The target is a PASTA domain-containing protein from Pseudonocardiaceae.

Target sequence: MTDDSLTCPAPPPTVRVPELIGVPAAEAHDRALDAGLLAVPENAFHTGAGRAHIARQDPEPGTPASQGSIVRIWIGTDSGAPA

Starting binder sequence: GLSKKDKEEYELDIKELLEDWFYLMEQRYEEGREQGEPIDEIIPEIDSLKDEFEEELDEFIKDFDEPTKEKLKEKFKKEFMRKFKKFIKIIEAQ

Co-folded model of the target and the binder:
């Protein structure tokens, strides 16, 4: 029997954005996938065999997000010098 | 046989190949999503990138002896497929 709740489609699962900042790129990748999110780099595409660290992320850690959402990440550079 | 130091260096190079190709697949997905492509059109492109990674891996390890090639291929294809299956499951739900 119904409990008088709304009869709407089930929403997509809500997950929380994990903390990726300071994490090596390979580990950050796994953390995002395990949370149901996609970590997509917004800058340079060299990961140092996954050893380069995440310098920045958007959204912030703990932000609610729908499963399948993109977490934008910025992979840090060793020197910060322009190319 | 390979020295311990040489093996560590090769495994780092293979990890770089694996991680960089996987990020490429995610960027291809984001590009398709930004352009409004249906998931059914994006997935074959992602499968093509997976095939390219596997070809690059085979080429990268071609000069190792057969037992070493088999171990490296099995290890890194399994690691890649573990990530790939999670990725595909997520994007198919879109």

Every structure and every effect on binding described here comes from computation, not from experiment.

## Candidate 1

The Q27N/I90A/I91K form of the binder is predicted to grip the target far less tightly. It has no reliable placement, so only the old contacts offer clues. In the baseline, here the starting design, Gln27 hydrogen-bonds to the backbone of target Pro41, and Ile90 rests against target Leu33, Gly36 and Leu38. Shrinking the binder's Ile90 and putting a charge beside it plausibly undermines that hydrophobic contact.

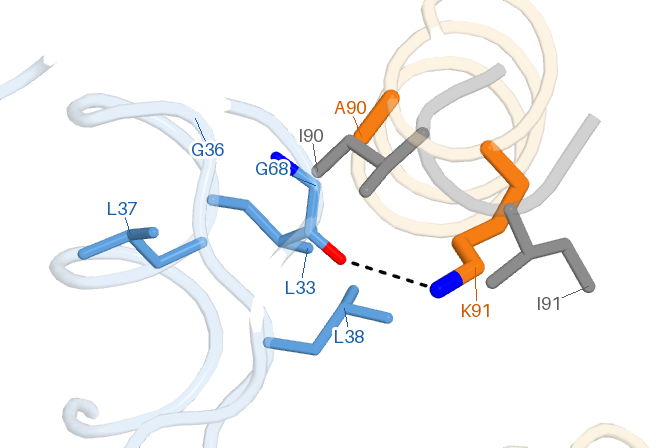
I90A/I91K near target Leu33, Gly36 and Leu38, with old side chains gray, new ones orange and target residues blue. Only one of the repeated predictions is pictured each time, with dashes for its possible hydrogen bonds; a bond that most other predictions lack is treated as absent in the text.

## Candidate 2

The binder is changed by E19Q/Q27M/K83T, with no net effect on predicted binding. Its Gln19 keeps the hydrogen bond to target His29 and adds one to the backbone of target Ala25. Binder Met27 loses the bond to target Pro41, while Thr83 replaces a salt bridge to target Asp30 with a hydrogen bond. Gains and losses may cancel, and the baseline stays.

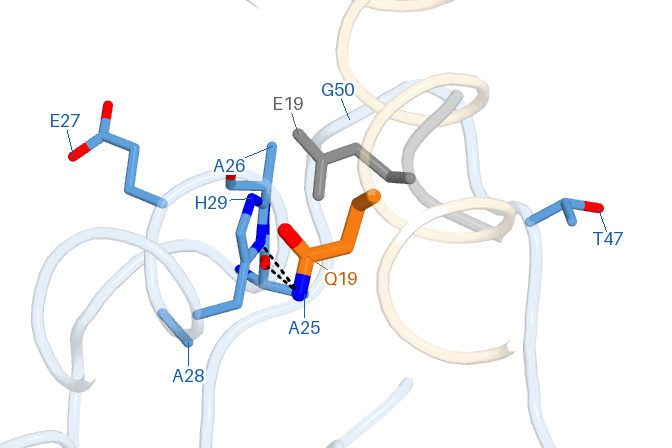
E19Q beside target Ala25, Ala26 and His29.

## Candidate 3

Upon Y23H/K83R/K86Y, the complex is predicted to form far less readily, and no dependable arrangement emerges. The baseline's Tyr23 touches target Ala25, His29, Pro41 and Ile73, and its Lys83 and Lys86 pair with target Asp30 and Asp34. Tyrosine cannot preserve the latter salt bridge, but the three changes cannot be judged separately.

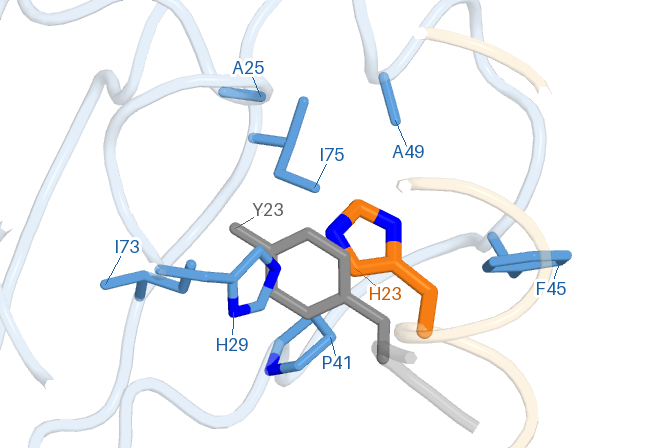
Y23H among target Ala25, His29, Pro41 and Ile73.

## Candidate 4

The prediction for F22Q/R82I/K83M is affinity-reducing. The binder's Phe22 lies against target His29 and Leu33, whereas Gln22 reaches only the histidine. Binder Met83 picks up that leucine, but both 82 and 83 lose their salt bridges to target Asp30. Leaving this acid without its partners probably contributes.

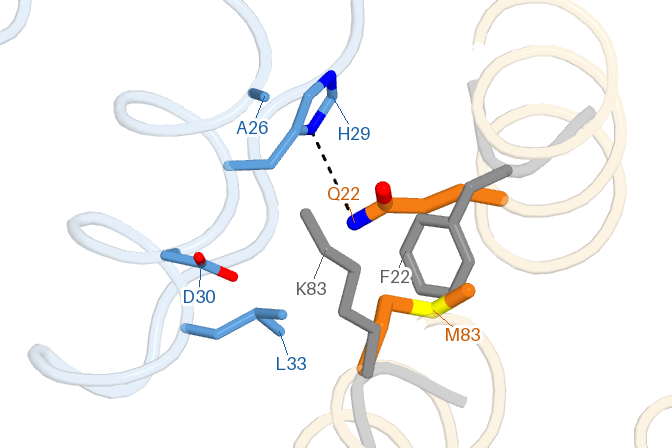
F22Q/K83M near target His29, Asp30 and Leu33.

## Candidate 5

Under the E26D/R33H/R82M variant, interaction with the target is expected to be disfavoured. Binder Asp26 still hydrogen-bonds to target His29, and position 33 makes no lasting contact either way. However, the binder's Met82 cannot pair with target Asp30, its Glu19 loses the bond to target His29, and its Phe22 leaves target Leu33. These losses may add up.

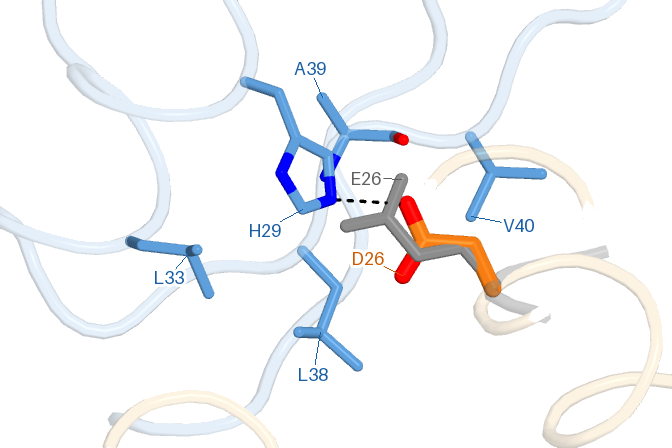
E26D beside target His29, Ala39 and Val40.

## Candidate 6

With D20N/I90E/I91M introduced, predicted affinity falls sharply, and the binder cannot be placed with confidence. The baseline's Asp20 only grazes target Phe45 and Thr47. The likelier problem is binder Glu90, which would bring a charge between target Leu33 and Leu38, where shedding water is costly.

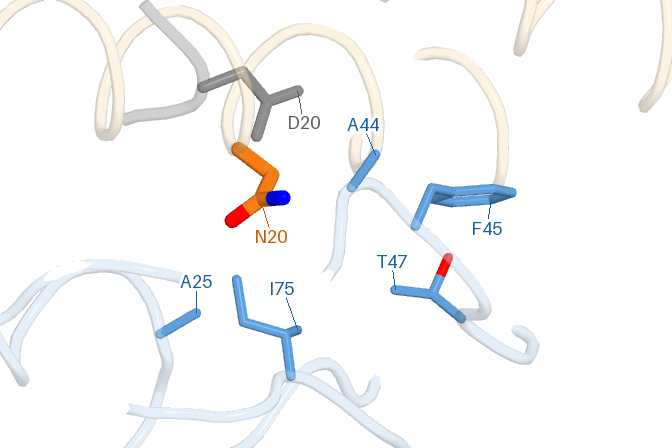
D20N near target Phe45 and Thr47.

## Candidate 7

The L2H/Q27S/K83R form is predicted to grip the target about as tightly as the baseline. Binder position 2 stays clear of the target, Ser27 loses contact with target Pro41, and Arg83 trades the salt bridge to target Asp30 for contact with His29 and Leu33. Neither original interaction seems indispensable here.

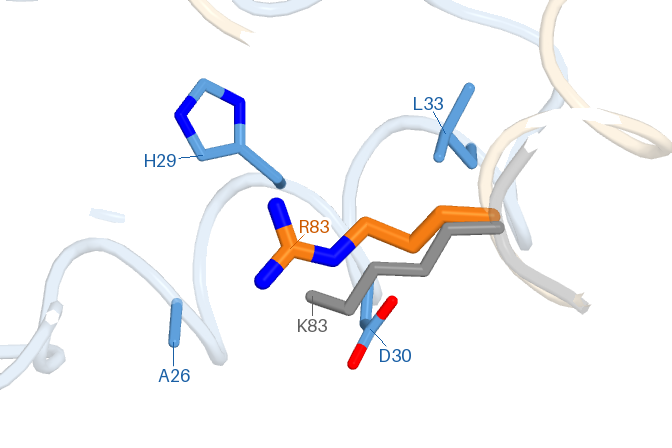
K83R near target His29, Asp30 and Leu33.

## Candidate 8

The binder is changed by E30L/R82Y/I90T, leaving predicted binding about the same. Its Leu30 and Tyr82 give up salt bridges to target Arg72 and Asp30, respectively. The binder shifts, and its Glu19 finds target Thr47, perhaps compensating. Binder Thr90 keeps isoleucine's contacts and adds target Leu37. Both side chains branch at the beta carbon, so shape may matter here.

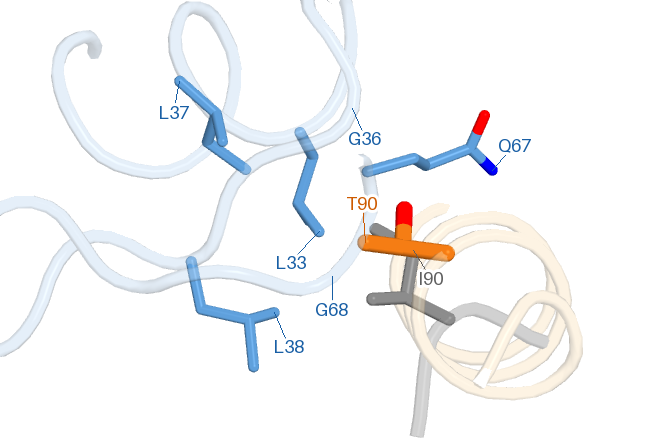
I90T against target Leu33, Gly36, Leu37 and Leu38.

## Candidate 9

Upon L12A/E26K/Y29F, the modelled complex forms about as readily. Binder position 12 remains peripheral, and Phe29 touches target Leu38 without needing tyrosine's hydroxyl. Despite the charge reversal, binder Lys26 keeps the hydrogen bond to target His29 and adds one to the Ala39 backbone. That may offset a shift that pulls binder Phe22 off target His29 and Leu33.

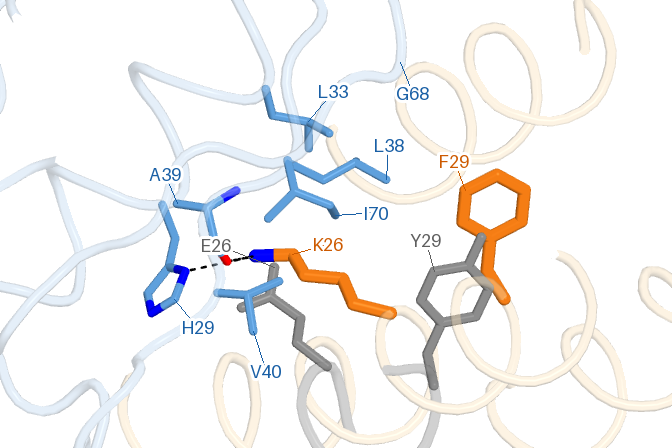
E26K/Y29F near target His29, Leu38, Ala39 and Val40.

## Candidate 10

The prediction for D20L/I90H/I91S is strongly affinity-reducing, with no trustworthy binding position. The baseline's Asp20 and Ile91 hardly meet the target, so suspicion falls on Ile90: a polar ring may fit poorly between target Leu33 and Leu38. Yet every large loss involving binder position 90 so far has also changed 91.

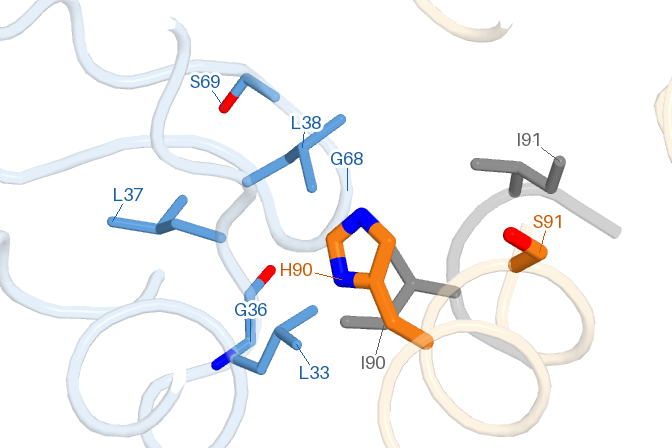
I90H/I91S near target Leu33, Gly36 and Leu38.

## Candidate 11

Under the E16D/D20N/Y23S variant, interaction with the target is expected to be favoured, and this becomes the baseline. Where binder Glu16 simply touched target Ala49, the shorter Asp16 hydrogen-bonds to its backbone and meets Gly48. Binder Asn20 only brushes target Phe45 and His46, while Ser23 keeps just target Pro41 from tyrosine's broad footprint. Removing the ring may let the binder's first helix settle closer, though no single change can take the credit.

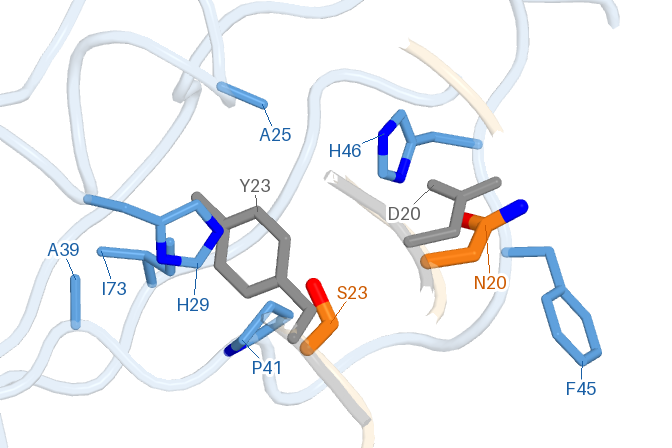
D20N/Y23S near target His29, Pro41, Phe45 and His46.

## Candidate 12

With L12D/I14L/K85R introduced, predicted affinity rises, and all three changes join the baseline. Binder Asp12 now touches target Arg51, a suitable neighbour for an acid, although no salt bridge is seen. Binder Leu14 and Arg85, like their predecessors, make no steady contact. Meanwhile, the binder's Asn20, Leu24 and Gln27 close around target Phe45, so better seating of the helix may explain the gain.

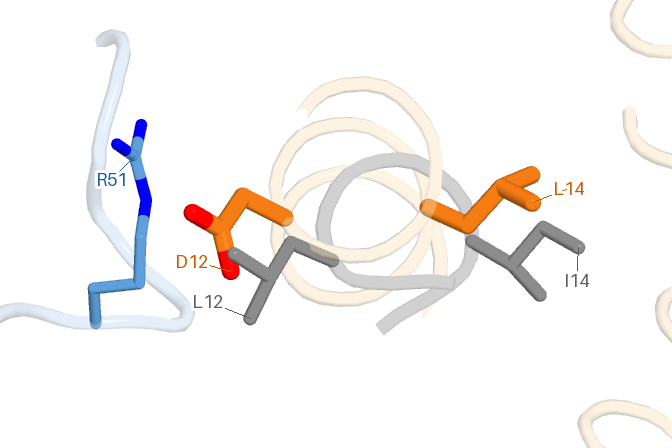
L12D/I14L with target Arg51.

## Candidate 13

The F22I/E26S/K83R form is predicted to grip the target less tightly. Binder Ile22, like Gln22 earlier, misses target Leu33. The binder's Ser26 bonds to the backbone of target Ala39 instead of to His29, and its Arg83 keeps the salt bridge to target Asp30. Binder Glu19 also loses its bond to target His29, so weaker support around that histidine may contribute.

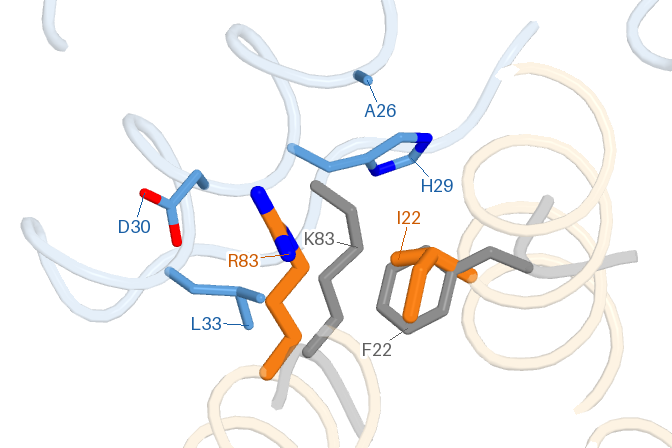
F22I/K83R near target His29, Asp30 and Leu33.

## Candidate 14

The binder is changed by K15N/D16S/E19S, and predicted binding is impaired. Its position 15 had little contact to lose. The baseline's Asp16 hydrogen-bonds to the backbone of target Gly48, Ala49 and Gly50, but Ser16 misses Gly48. Binder Ser19 appears too short to keep glutamate's bond to target His29 or its contact with Ala49 and Gly50.

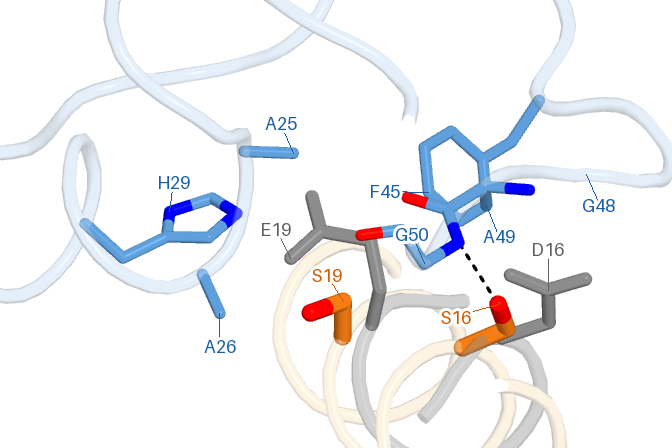
D16S/E19S near target His29, Gly48, Ala49 and Gly50.

## Candidate 15

Upon D16T/L24V/I91S, the complex is predicted to form far less readily. Binder Thr16 retains only the backbone bond to target Gly50; a hydroxyl seems a poor substitute for a carboxylate that can accept several hydrogen bonds. The binder's shorter Val24 no longer reaches target Phe45, and its Ser91 loses a faint contact with target Leu38.

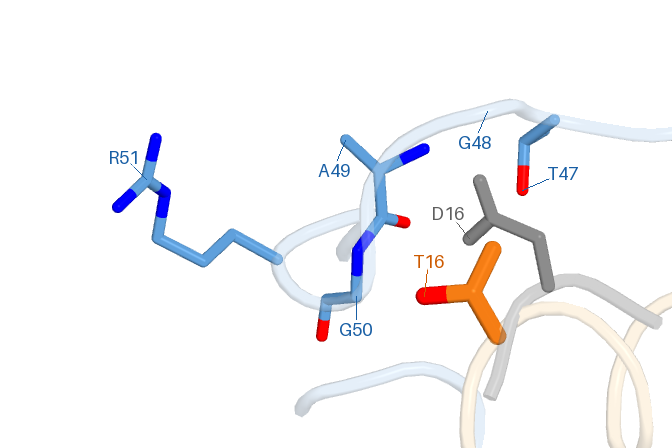
D16T against target Gly48, Ala49 and Gly50.

## Candidate 16

The prediction for E19V/K83Y/I90L is strongly affinity-reducing. Binder Val19 cannot hydrogen-bond to target His29, and Tyr83 gives up the salt bridge to target Asp30. Binder Leu90 leaves target Leu33 and reaches toward Gln67 and Gly68, suggesting that a hydrophobic side chain of equal size need not fill the same space.

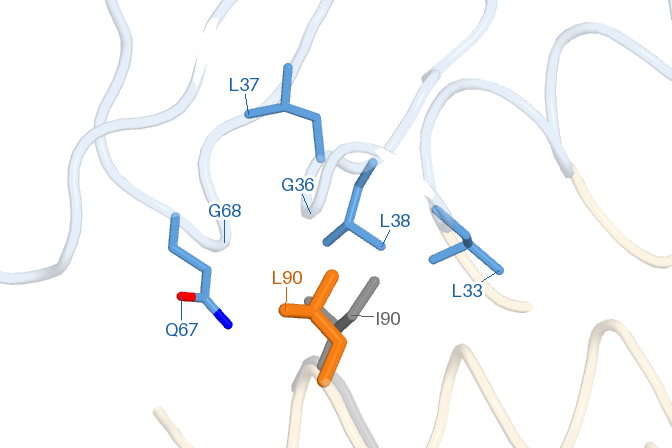
I90L near target Leu33, Leu38, Gln67 and Gly68.

## Candidate 17

Under the S23F/K83H/I90Y variant, interaction is expected to be strongly disfavoured. Binder Phe23 keeps target Pro41 but loses Phe45, and His83 abandons target Asp30. The binder's Tyr90 gains contacts, including a backbone bond to target Gly68, but its Asp12 and Glu19 leave the target's Ala49 to Arg51 stretch. The added bulk may unseat the first helix.

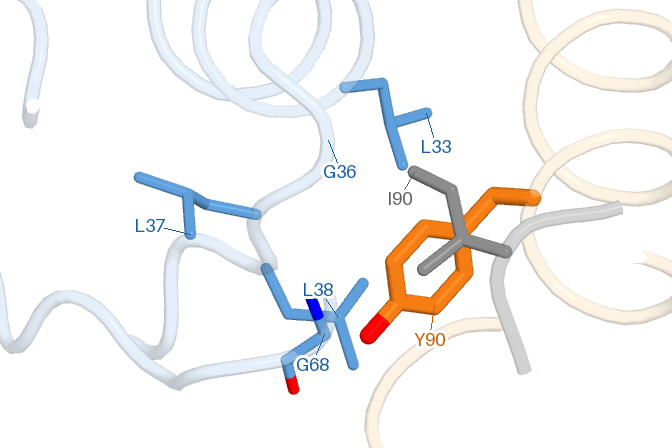
I90Y against target Leu33, Gly36, Leu38 and Gly68.

## Candidate 18

With E19Y/N20Y/K83H introduced, predicted affinity falls. Binder Tyr19 spreads across target Ala25, His29, Pro41, Phe45 and Ile75, and Tyr20 meets target Phe45 and His46. However, the binder loses position 19's hydrogen bond to target His29, position 27's to target Pro41, and position 83's salt bridge to target Asp30. The wider aromatic contact apparently does not repay these losses.

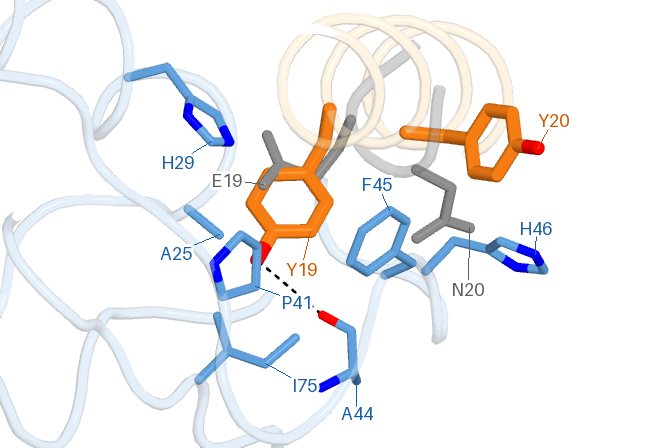
E19Y/N20Y near target His29, Pro41, Phe45 and His46.

## The resulting design

The best design is candidate 12, carrying L12D/I14L/E16D/D20N/Y23S/K85R. It is predicted to bind far better than the starting design, with a confidently modelled interface.

Final binder sequence: GLSKKDKEEYEDDLKDLLENWFSLMEQRYEEGREQGEPIDEIIPEIDSLKDEFEEELDEFIKDFDEPTKEKLKEKFKKEFMRKFRKFIKIIEAQ

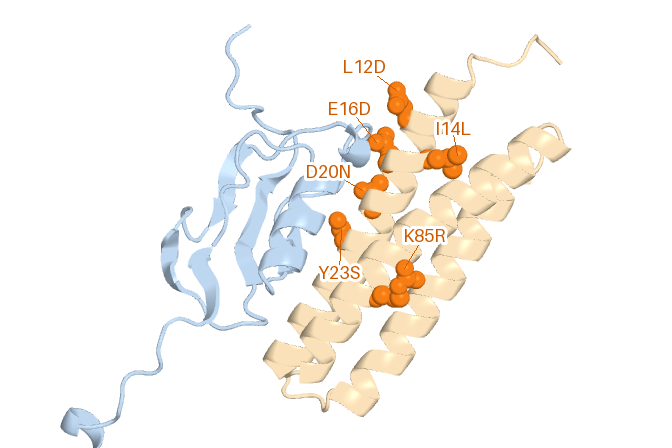
The whole final complex, with the target pale blue, the binder pale orange and side chains that differ from the start as orange spheres.

## What the target wants

On the binder's first helix, the predictions favour Asp12 beside target Arg51, Asp16 against the backbone of target Gly48 to Gly50, and a long polar residue at 19 reaching target His29. A small Ser23 accompanies Asn20, Leu24 and Gln27 around target Phe45. Binder Phe22 spans target His29 and Leu33, while Glu26 and Glu30 engage target His29 and Arg72, though both have tolerated replacement.

On the third helix, the predictions favour keeping Arg82, Lys83 and Lys86 opposite target Asp30 and Asp34, although the salt bridge from 82 or 83 can sometimes be spared. A compact, beta-branched residue at binder position 90 suits target Leu33, Gly36 and Leu38, with binder Tyr29 and Phe87 also covering Leu38.

The predictions argue against serine or threonine at binder position 16, short or aromatic residues at 19, smaller ones at 22, new rings at 23 or 83, and replacing Ile91 or losing the branched shape at 90. Because every candidate combines changes, these preferences remain inferences about individual positions.